# Editing a minibinder against an Acetobacteraceae acyl-CoA thioester hydrolase

The target, an acyl-CoA thioester hydrolase from Acetobacteraceae: MPRHHRATYRVYYEDTDALGVMYYAQYLAYAERGRTEALRTEGASVAEMVRLHGCGFVVRHVSLDCLKPVVLDDLITVVSGVTALGGATVKLNQILERDGVAVARLEVTLACVRPNGSPTRIPQRWREVLEGMRSGE

The starting binder: GKYKWIPFRIKIDAKGNVYFVDKDGNEIKIDVKGYSEEELEKLKEFVKELLKNGILVPFLSPRALAKLLS

None of these binders was made or tested, so all structures and binding effects are computed predictions.

## Gly1 to Ser and Trp5 to Phe

Binder Gly1 had no lasting target contact. Trp5, in a loop, lay against target Cys66, Leu67, Lys68 and Pro69 and hydrogen-bonded to the Leu67 backbone. In silico, the pair raised affinity, and this variant became the baseline.

Phe5 lost the hydrogen bond but kept the packing, binder Pro7 now met target Leu67, and Ser1 stayed free. The smaller ring may have let the loop settle closer.

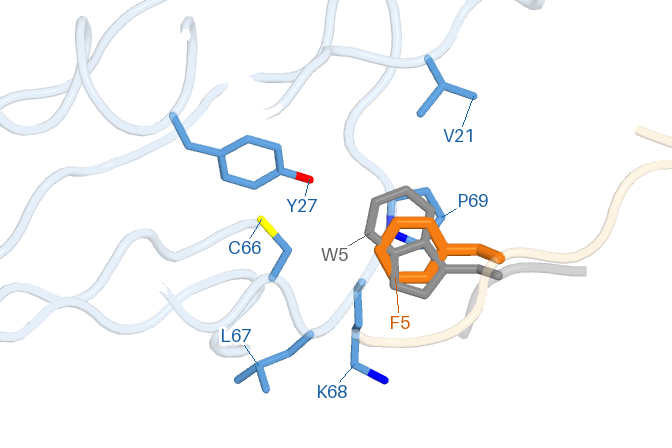
Trp5 to Phe beside target Cys66 to Pro69, with the old side chain gray, the new one orange and target residues blue. The close-ups each come from a single predicted structure, whose polar contacts are dashed; the text follows the consensus of the predictions, so the two can differ.

## Ile10 to Glu and Pro62 to Ile

Ile10, in the binder's first strand, touched target Tyr24 and Leu64 and formed a backbone hydrogen bond with Leu64. Pro62, in its second helix, touched target Asp17 and Tyr23. The edits appeared highly detrimental to predicted binding and were discarded.

No reliable complex emerged. Burying a carboxylate against nonpolar side chains is costly, which could explain this, although losing the rigid proline may also have mattered.

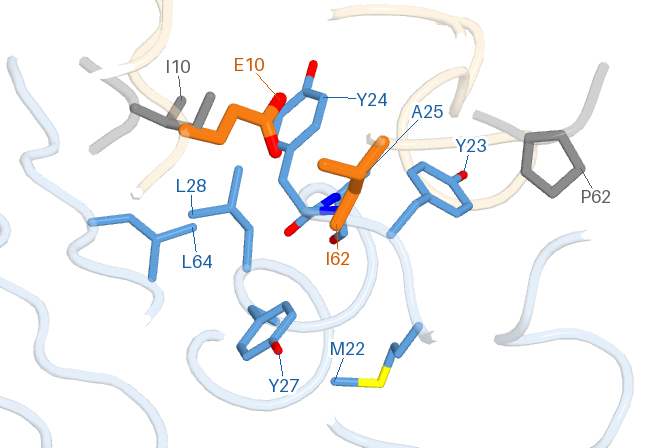
Ile10 to Glu and Pro62 to Ile, overlaid on the earlier pose, with target Tyr23, Tyr24, Leu28 and Leu64.

## Phe8 to Trp, Ala14 to His and Ser61 to Ile

Binder Phe8, in the first strand, packed against target Tyr24 and Cys66, while Ala14, in a loop, rested on target Arg60. Both also bonded backbone to backbone, with Cys66 and Arg60 respectively. Binder Ser61 touched target Tyr23. The modelling suggested a far less potent binder, so the baseline stood.

The variant could not be placed with confidence. Every edit added bulk at an existing contact, making crowding a plausible cause.

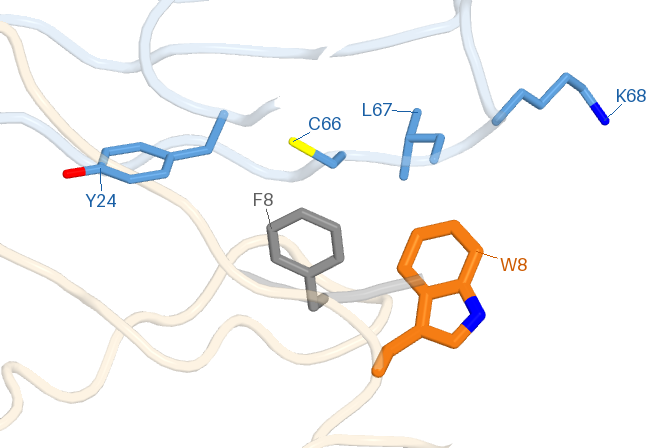
Phe8 to Trp, overlaid on the earlier pose, with target Tyr24 and Cys66.

## Lys11 to Ile and Ala64 to Glu

Lys11, in the binder's first strand, only grazed target Val62 and Ser63. Ala64, in its second helix, had no lasting contact. Following these edits, the binder was expected to bind more tightly, and both were carried forward.

Ile11 packed against target His61 and Ser63, and Glu64 hydrogen-bonded to target Tyr24. Either could have helped. Isoleucine's branched side chain also favors strand geometry, which may have steadied the pairing with the target.

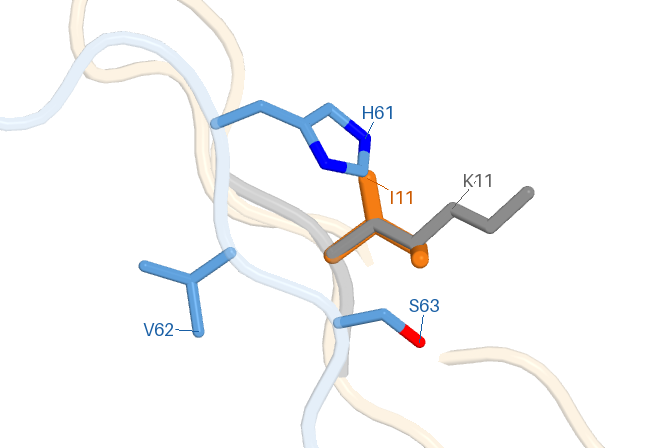
Lys11 to Ile beside target His61, Val62 and Ser63.

## Ile12 to Val, Asn26 to Glu and Arg63 to Lys

Binder Ile12, also in the first strand, touched target Leu28 and shared a backbone hydrogen bond with Val62. Binder Asn26 and Arg63 made no steady contacts. The edits appeared to improve modelled binding and entered the baseline.

Val12 kept the backbone bond and packed against target Val62 instead of Leu28, while binder Pro58 gained contact with target Tyr23. Glu26 and Lys63 remained free. The shorter side chain perhaps seated the strand more snugly.

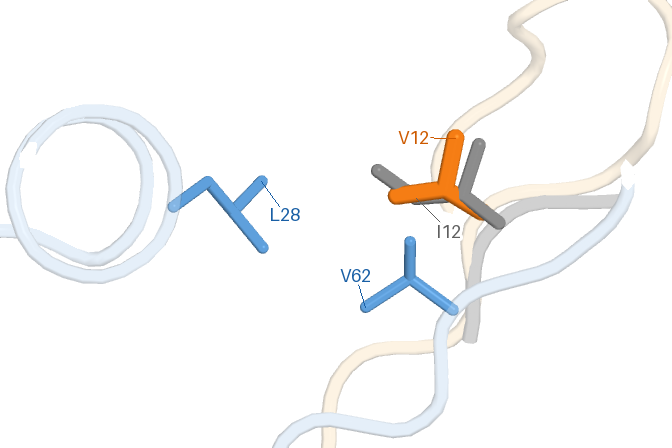
Ile12 to Val with target Leu28 and Val62.

## Phe8 to Met, Ile30 to Leu and Leu51 to Phe

Binder Phe8 and the loop residue Ile30 both leaned on target Tyr24, with Phe8 also meeting Cys66. Leu51, in the binder's first helix, brushed target Leu19. In silico, these edits sharply lowered affinity and were dropped.

The binding mode became uncertain even though all the replacements were hydrophobic. Shape probably mattered around target Tyr24, where flexible methionine would not reproduce a flat ring.

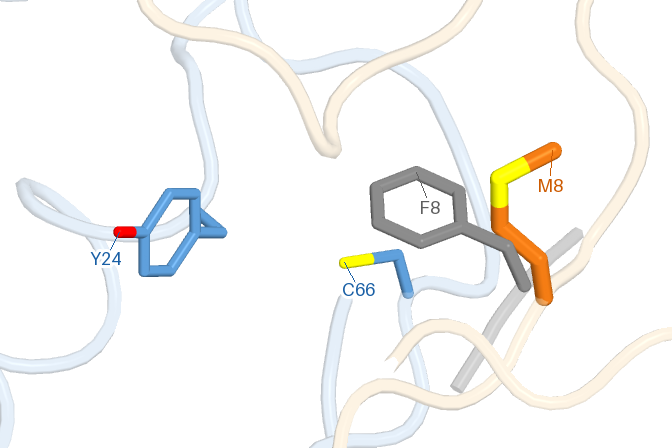
Phe8 to Met with target Tyr24 and Cys66.

## Phe5 to Arg, Val18 to Ala and Glu64 to Lys

Binder Phe5 covered target Cys66 to Pro69. Val18, in the second strand, packed against target Tyr24, which Glu64 both touched and hydrogen-bonded. The combination appeared very harmful to computed binding and was not kept.

No dependable arrangement was found. Arg5 would bring positive charge near target Lys68, and the other edits may have stripped support from Tyr24.

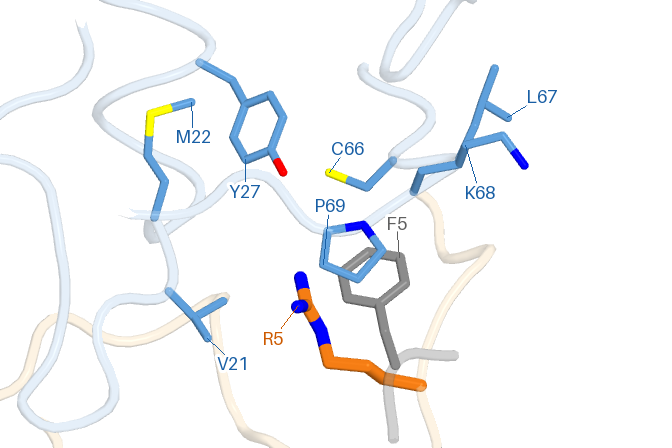
Phe5 to Arg near target Val21, Tyr27 and Cys66 to Pro69.

## Ile11 to Phe, Ala14 to Leu and Pro62 to Val

Binder Ile11 lay on target His61 and Ser63, Ala14 on Arg60, and Pro62 on Asp17 and Tyr23. The variant was predicted to be much less potent than the baseline and was set aside.

Its position on the target was unresolved. As with Pro62 to Ile, replacing proline may have disturbed the second helix, but the bulkier residues at 11 and 14 were also possible causes.

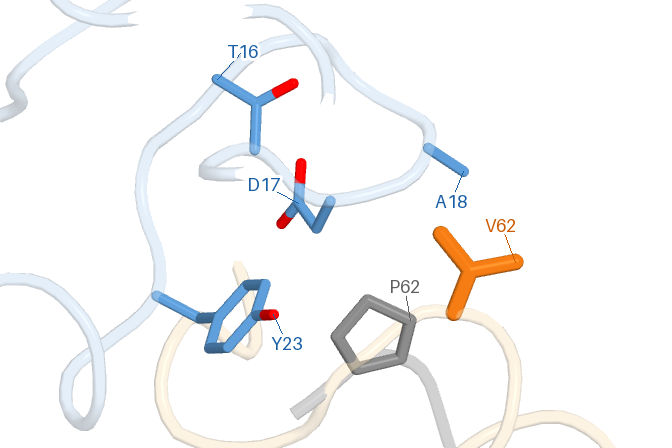
Pro62 to Val near target Thr16, Asp17 and Tyr23.

## Phe5 to Ile, Ile10 to Thr and Phe59 to Tyr

Binder Phe5 packed along target Cys66 to Pro69, and Ile10 against Tyr24 and Leu64. Phe59, in a binder loop, only skimmed target Tyr24. Following the edits, far weaker binding was expected, and the baseline was retained.

The model gave no trustworthy complex. Ile5 offered no broad ring, and Thr10 put a hydroxyl into a hydrophobic contact, so both plausibly weakened packing.

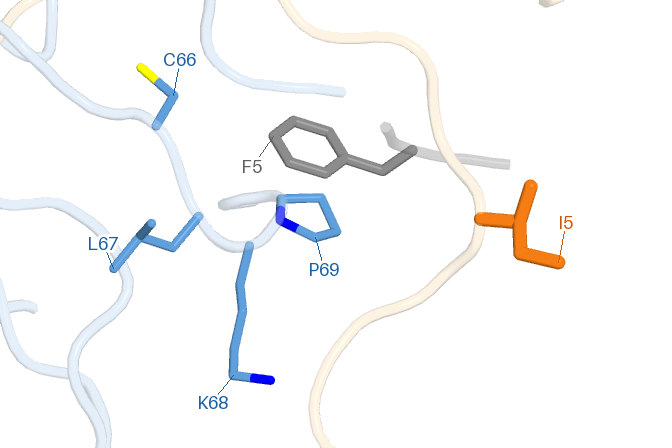
Phe5 to Ile, overlaid on the earlier pose, with target Cys66 to Pro69.

## Ala14 to Glu, Phe20 to Leu and Glu39 to Asp

Binder Ala14 met target Arg60 through packing and a backbone hydrogen bond. Phe20, in the second strand, and Glu39, in the first helix, had no steady target partners. The edits appeared to strengthen predicted binding, giving a new baseline.

Glu14 preserved both interactions, Leu20 and Asp39 stayed off the target, and binder Glu64 slipped to marginal contact with target Tyr24. A negative charge near Arg60 may have helped, although no salt bridge was seen.

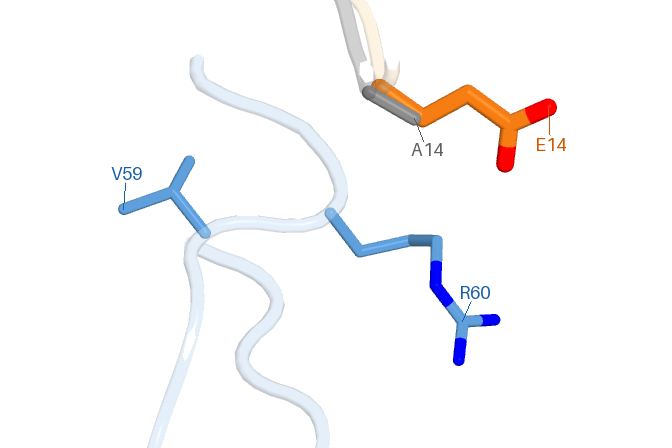
Ala14 to Glu beside target Val59 and Arg60.

## Glu14 to Lys, Pro58 to Tyr and Glu64 to Val

Binder Glu14 sat against target Arg60. Pro58, in a loop, packed on target Val21 and Tyr23 and made a backbone hydrogen bond with Tyr24, which Glu64 only brushed. In silico, affinity fell steeply, and the edits were rejected.

Lys14 kept its contacts but placed like charges together, and Val64 touched nothing steadily. Tyr58 retained the backbone bond but traded target Val21 and Tyr23 for Cys66. Binder Phe8 lost its packing on Tyr24 and Cys66, and Pro7 lost Leu67, suggesting that the large new ring displaced its neighbors.

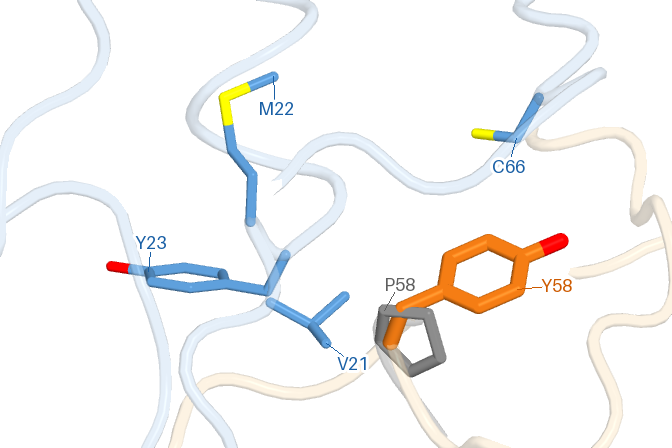
Pro58 to Tyr with target Val21, Met22, Tyr23 and Cys66.

## Phe5 to Met, Arg9 to Gln and Ile10 to Met

Binder Phe5 covered target Cys66 to Pro69, Arg9 formed a salt bridge with Asp65, and Ile10 packed on Tyr24 and Leu64. The set appeared strongly detrimental to modelled binding and went no further.

No well-defined complex resulted. Neutral glutamine could not supply the salt bridge, and the flexible methionines probably fitted less precisely than the residues they replaced.

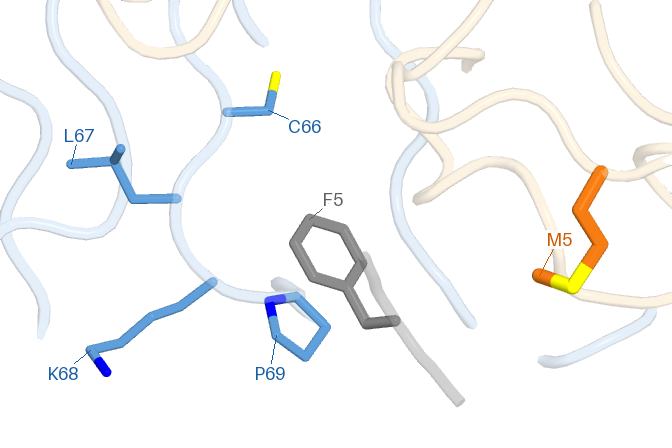
Phe5 to Met, overlaid on the earlier pose, with target Cys66 to Pro69.

## Asp31 to Asn and Glu41 to Lys

Neither binder Asp31, in a loop, nor Glu41, in the first helix, touched the target steadily. The edits were predicted to render the binder less potent, and the baseline was unchanged.

The replacements made no steady contacts either, so the interface did not explain the loss. The shift toward positive charge may have acted indirectly.

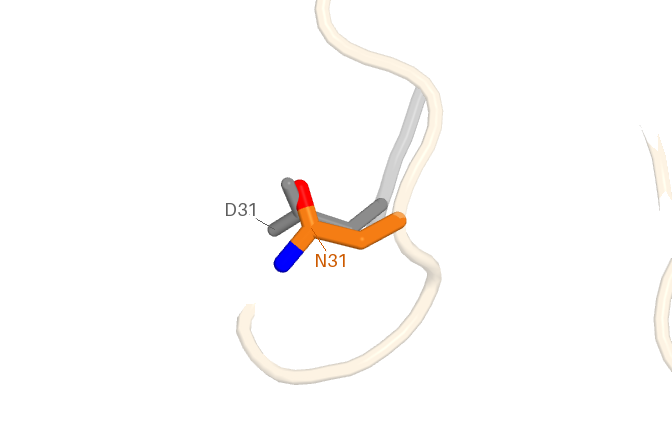
Asp31 to Asn, with no target residue close enough to draw.

## Phe5 to Tyr, Ile10 to Val and Val12 to Ile

Binder Phe5 lay along target Cys66 to Pro69, Ile10 against Tyr24 and Leu64, and Val12 against Val62. Following these edits, the binder was expected to bind much less tightly, and none was adopted.

Tyr5 kept target Lys68 and Pro69 but exchanged Cys66 and Leu67 for Val21. Val10 kept its partners with a smaller side chain, while Ile12 held its backbone bond but lost the packing on Val62. Even conservative edits seemed able to spoil a close fit.

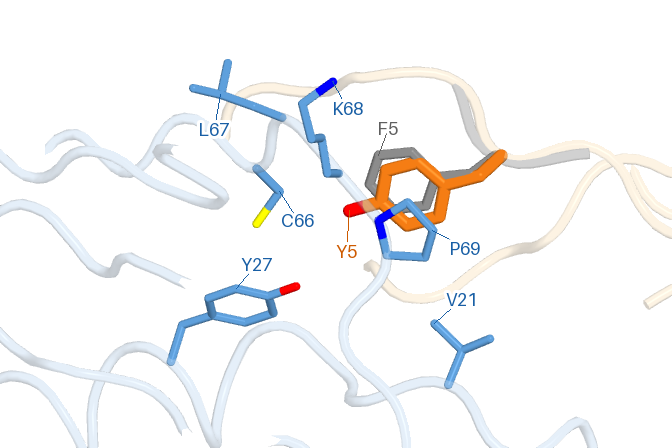
Phe5 to Tyr near target Val21, Tyr27 and Cys66 to Pro69.

## Ile11 to Asp and Glu14 to Lys

Binder Ile11 packed on target His61 and Ser63, and Glu14 on Arg60. The pair appeared to impair computed binding severely and was discarded.

Asp11 hydrogen-bonded to target Ser63 but gave up the packing, and aspartate is a poor strand former. Lys14 kept its contacts, again setting a positive charge beside target Arg60. Either could have outweighed the new bond.

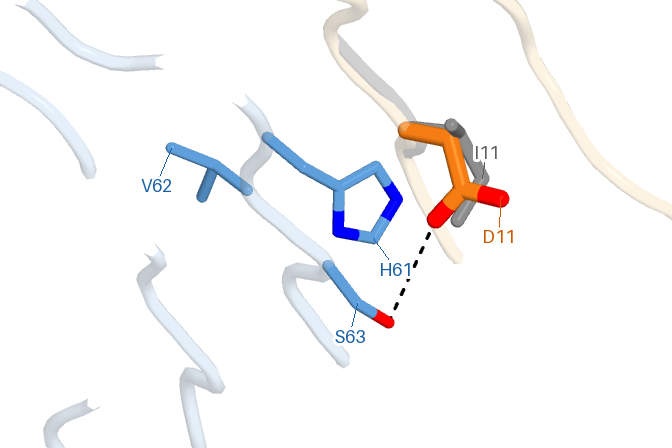
Ile11 to Asp beside target His61, Val62 and Ser63.

## Phe5 to Trp, Ile11 to Lys and Leu56 to Ala

Binder Phe5 touched target Cys66 to Pro69, Ile11 touched His61 and Ser63, and the loop residue Leu56 touched Leu19 and Val21. In silico, the edits greatly reduced affinity, so the baseline stayed.

Trp5 kept the packing, added target Val21 and hydrogen-bonded to the backbones of Cys66 and Leu67. However, Lys11 lost His61, and Ala56 lost Val21 and scarcely reached Leu19. The extra bonds apparently could not offset the lost packing.

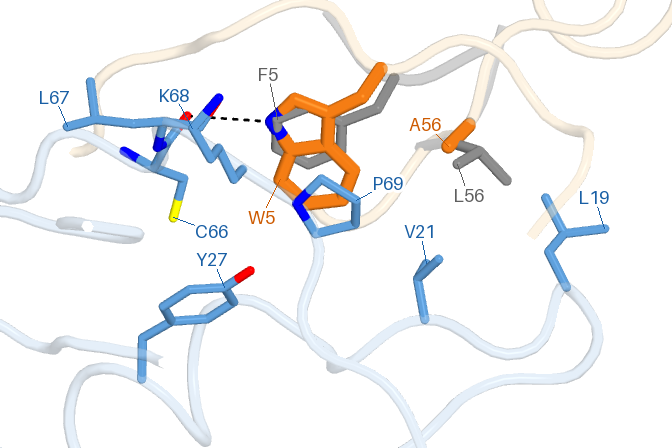
Phe5 to Trp and Leu56 to Ala with target Leu19, Val21 and Cys66 to Pro69.

## Arg9 to Tyr, Val12 to Met and Glu14 to Pro

Binder Arg9 formed its salt bridge with target Asp65, while Val12 and Glu14 packed on and made backbone bonds with Val62 and Arg60, respectively. The edits appeared very unfavorable to predicted binding and were not retained.

The binder had no credible placement. Tyr9 removed the charge, Met12 may have crowded its site, and proline, which lacks a backbone NH, may have disrupted the pairing at Arg60.

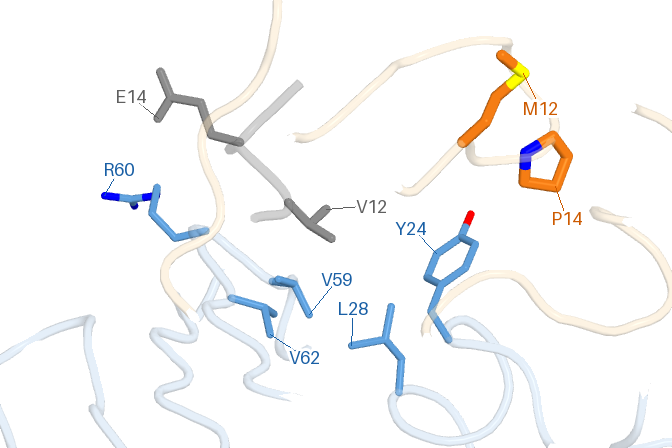
Val12 to Met and Glu14 to Pro, overlaid on the earlier pose, with target Leu28, Arg60 and Val62.

## What the target wants from a binder

The best design was the baseline set by Ala14 to Glu, Phe20 to Leu and Glu39 to Asp. Its modelled interface was confident, and its predicted binding was far better than that of the starting binder.

Its sequence: SKYKFIPFRIIVDEKGNVYLVDKDGEEIKIDVKGYSEEDLEKLKEFVKELLKNGILVPFLSPKELAKLLS

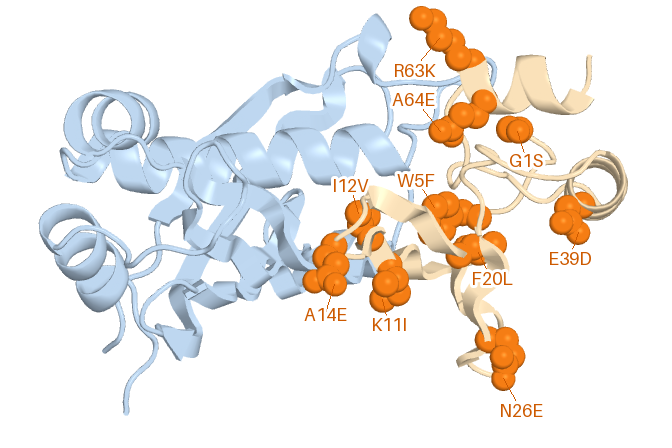
The final complex, with the target pale blue, the binder pale orange and side chains that differ from the start as orange spheres.

Because edits came in groups, individual preferences remain inferences. The predictions favored a binder strand paired with the target's Arg60 to Cys66 strand through the backbones of binder residues 8, 10, 12 and 14. Along it, they favored phenylalanine at 8 and isoleucine at 10 against target Tyr24, arginine at 9 opposite Asp65, and branched hydrophobic residues at 11 and 12, namely isoleucine and valine. Glutamate at 14 appeared to suit target Arg60.

Around that strand, they favored binder Phe5 and Pro7 on the target loop at Leu67, Val18 on Tyr24, and Tyr3 and Leu56 on Leu19. Binder Pro58, Ser61 and Pro62 completed the packing around target Tyr23.

The predictions argued against polar residues at binder positions 10 and 11, lysine at 14, nonaromatic residues at 5, and replacing Phe8, Arg9, Pro58 or Pro62. Overall, they favored closely fitted packing over added bulk or extra hydrogen bonds.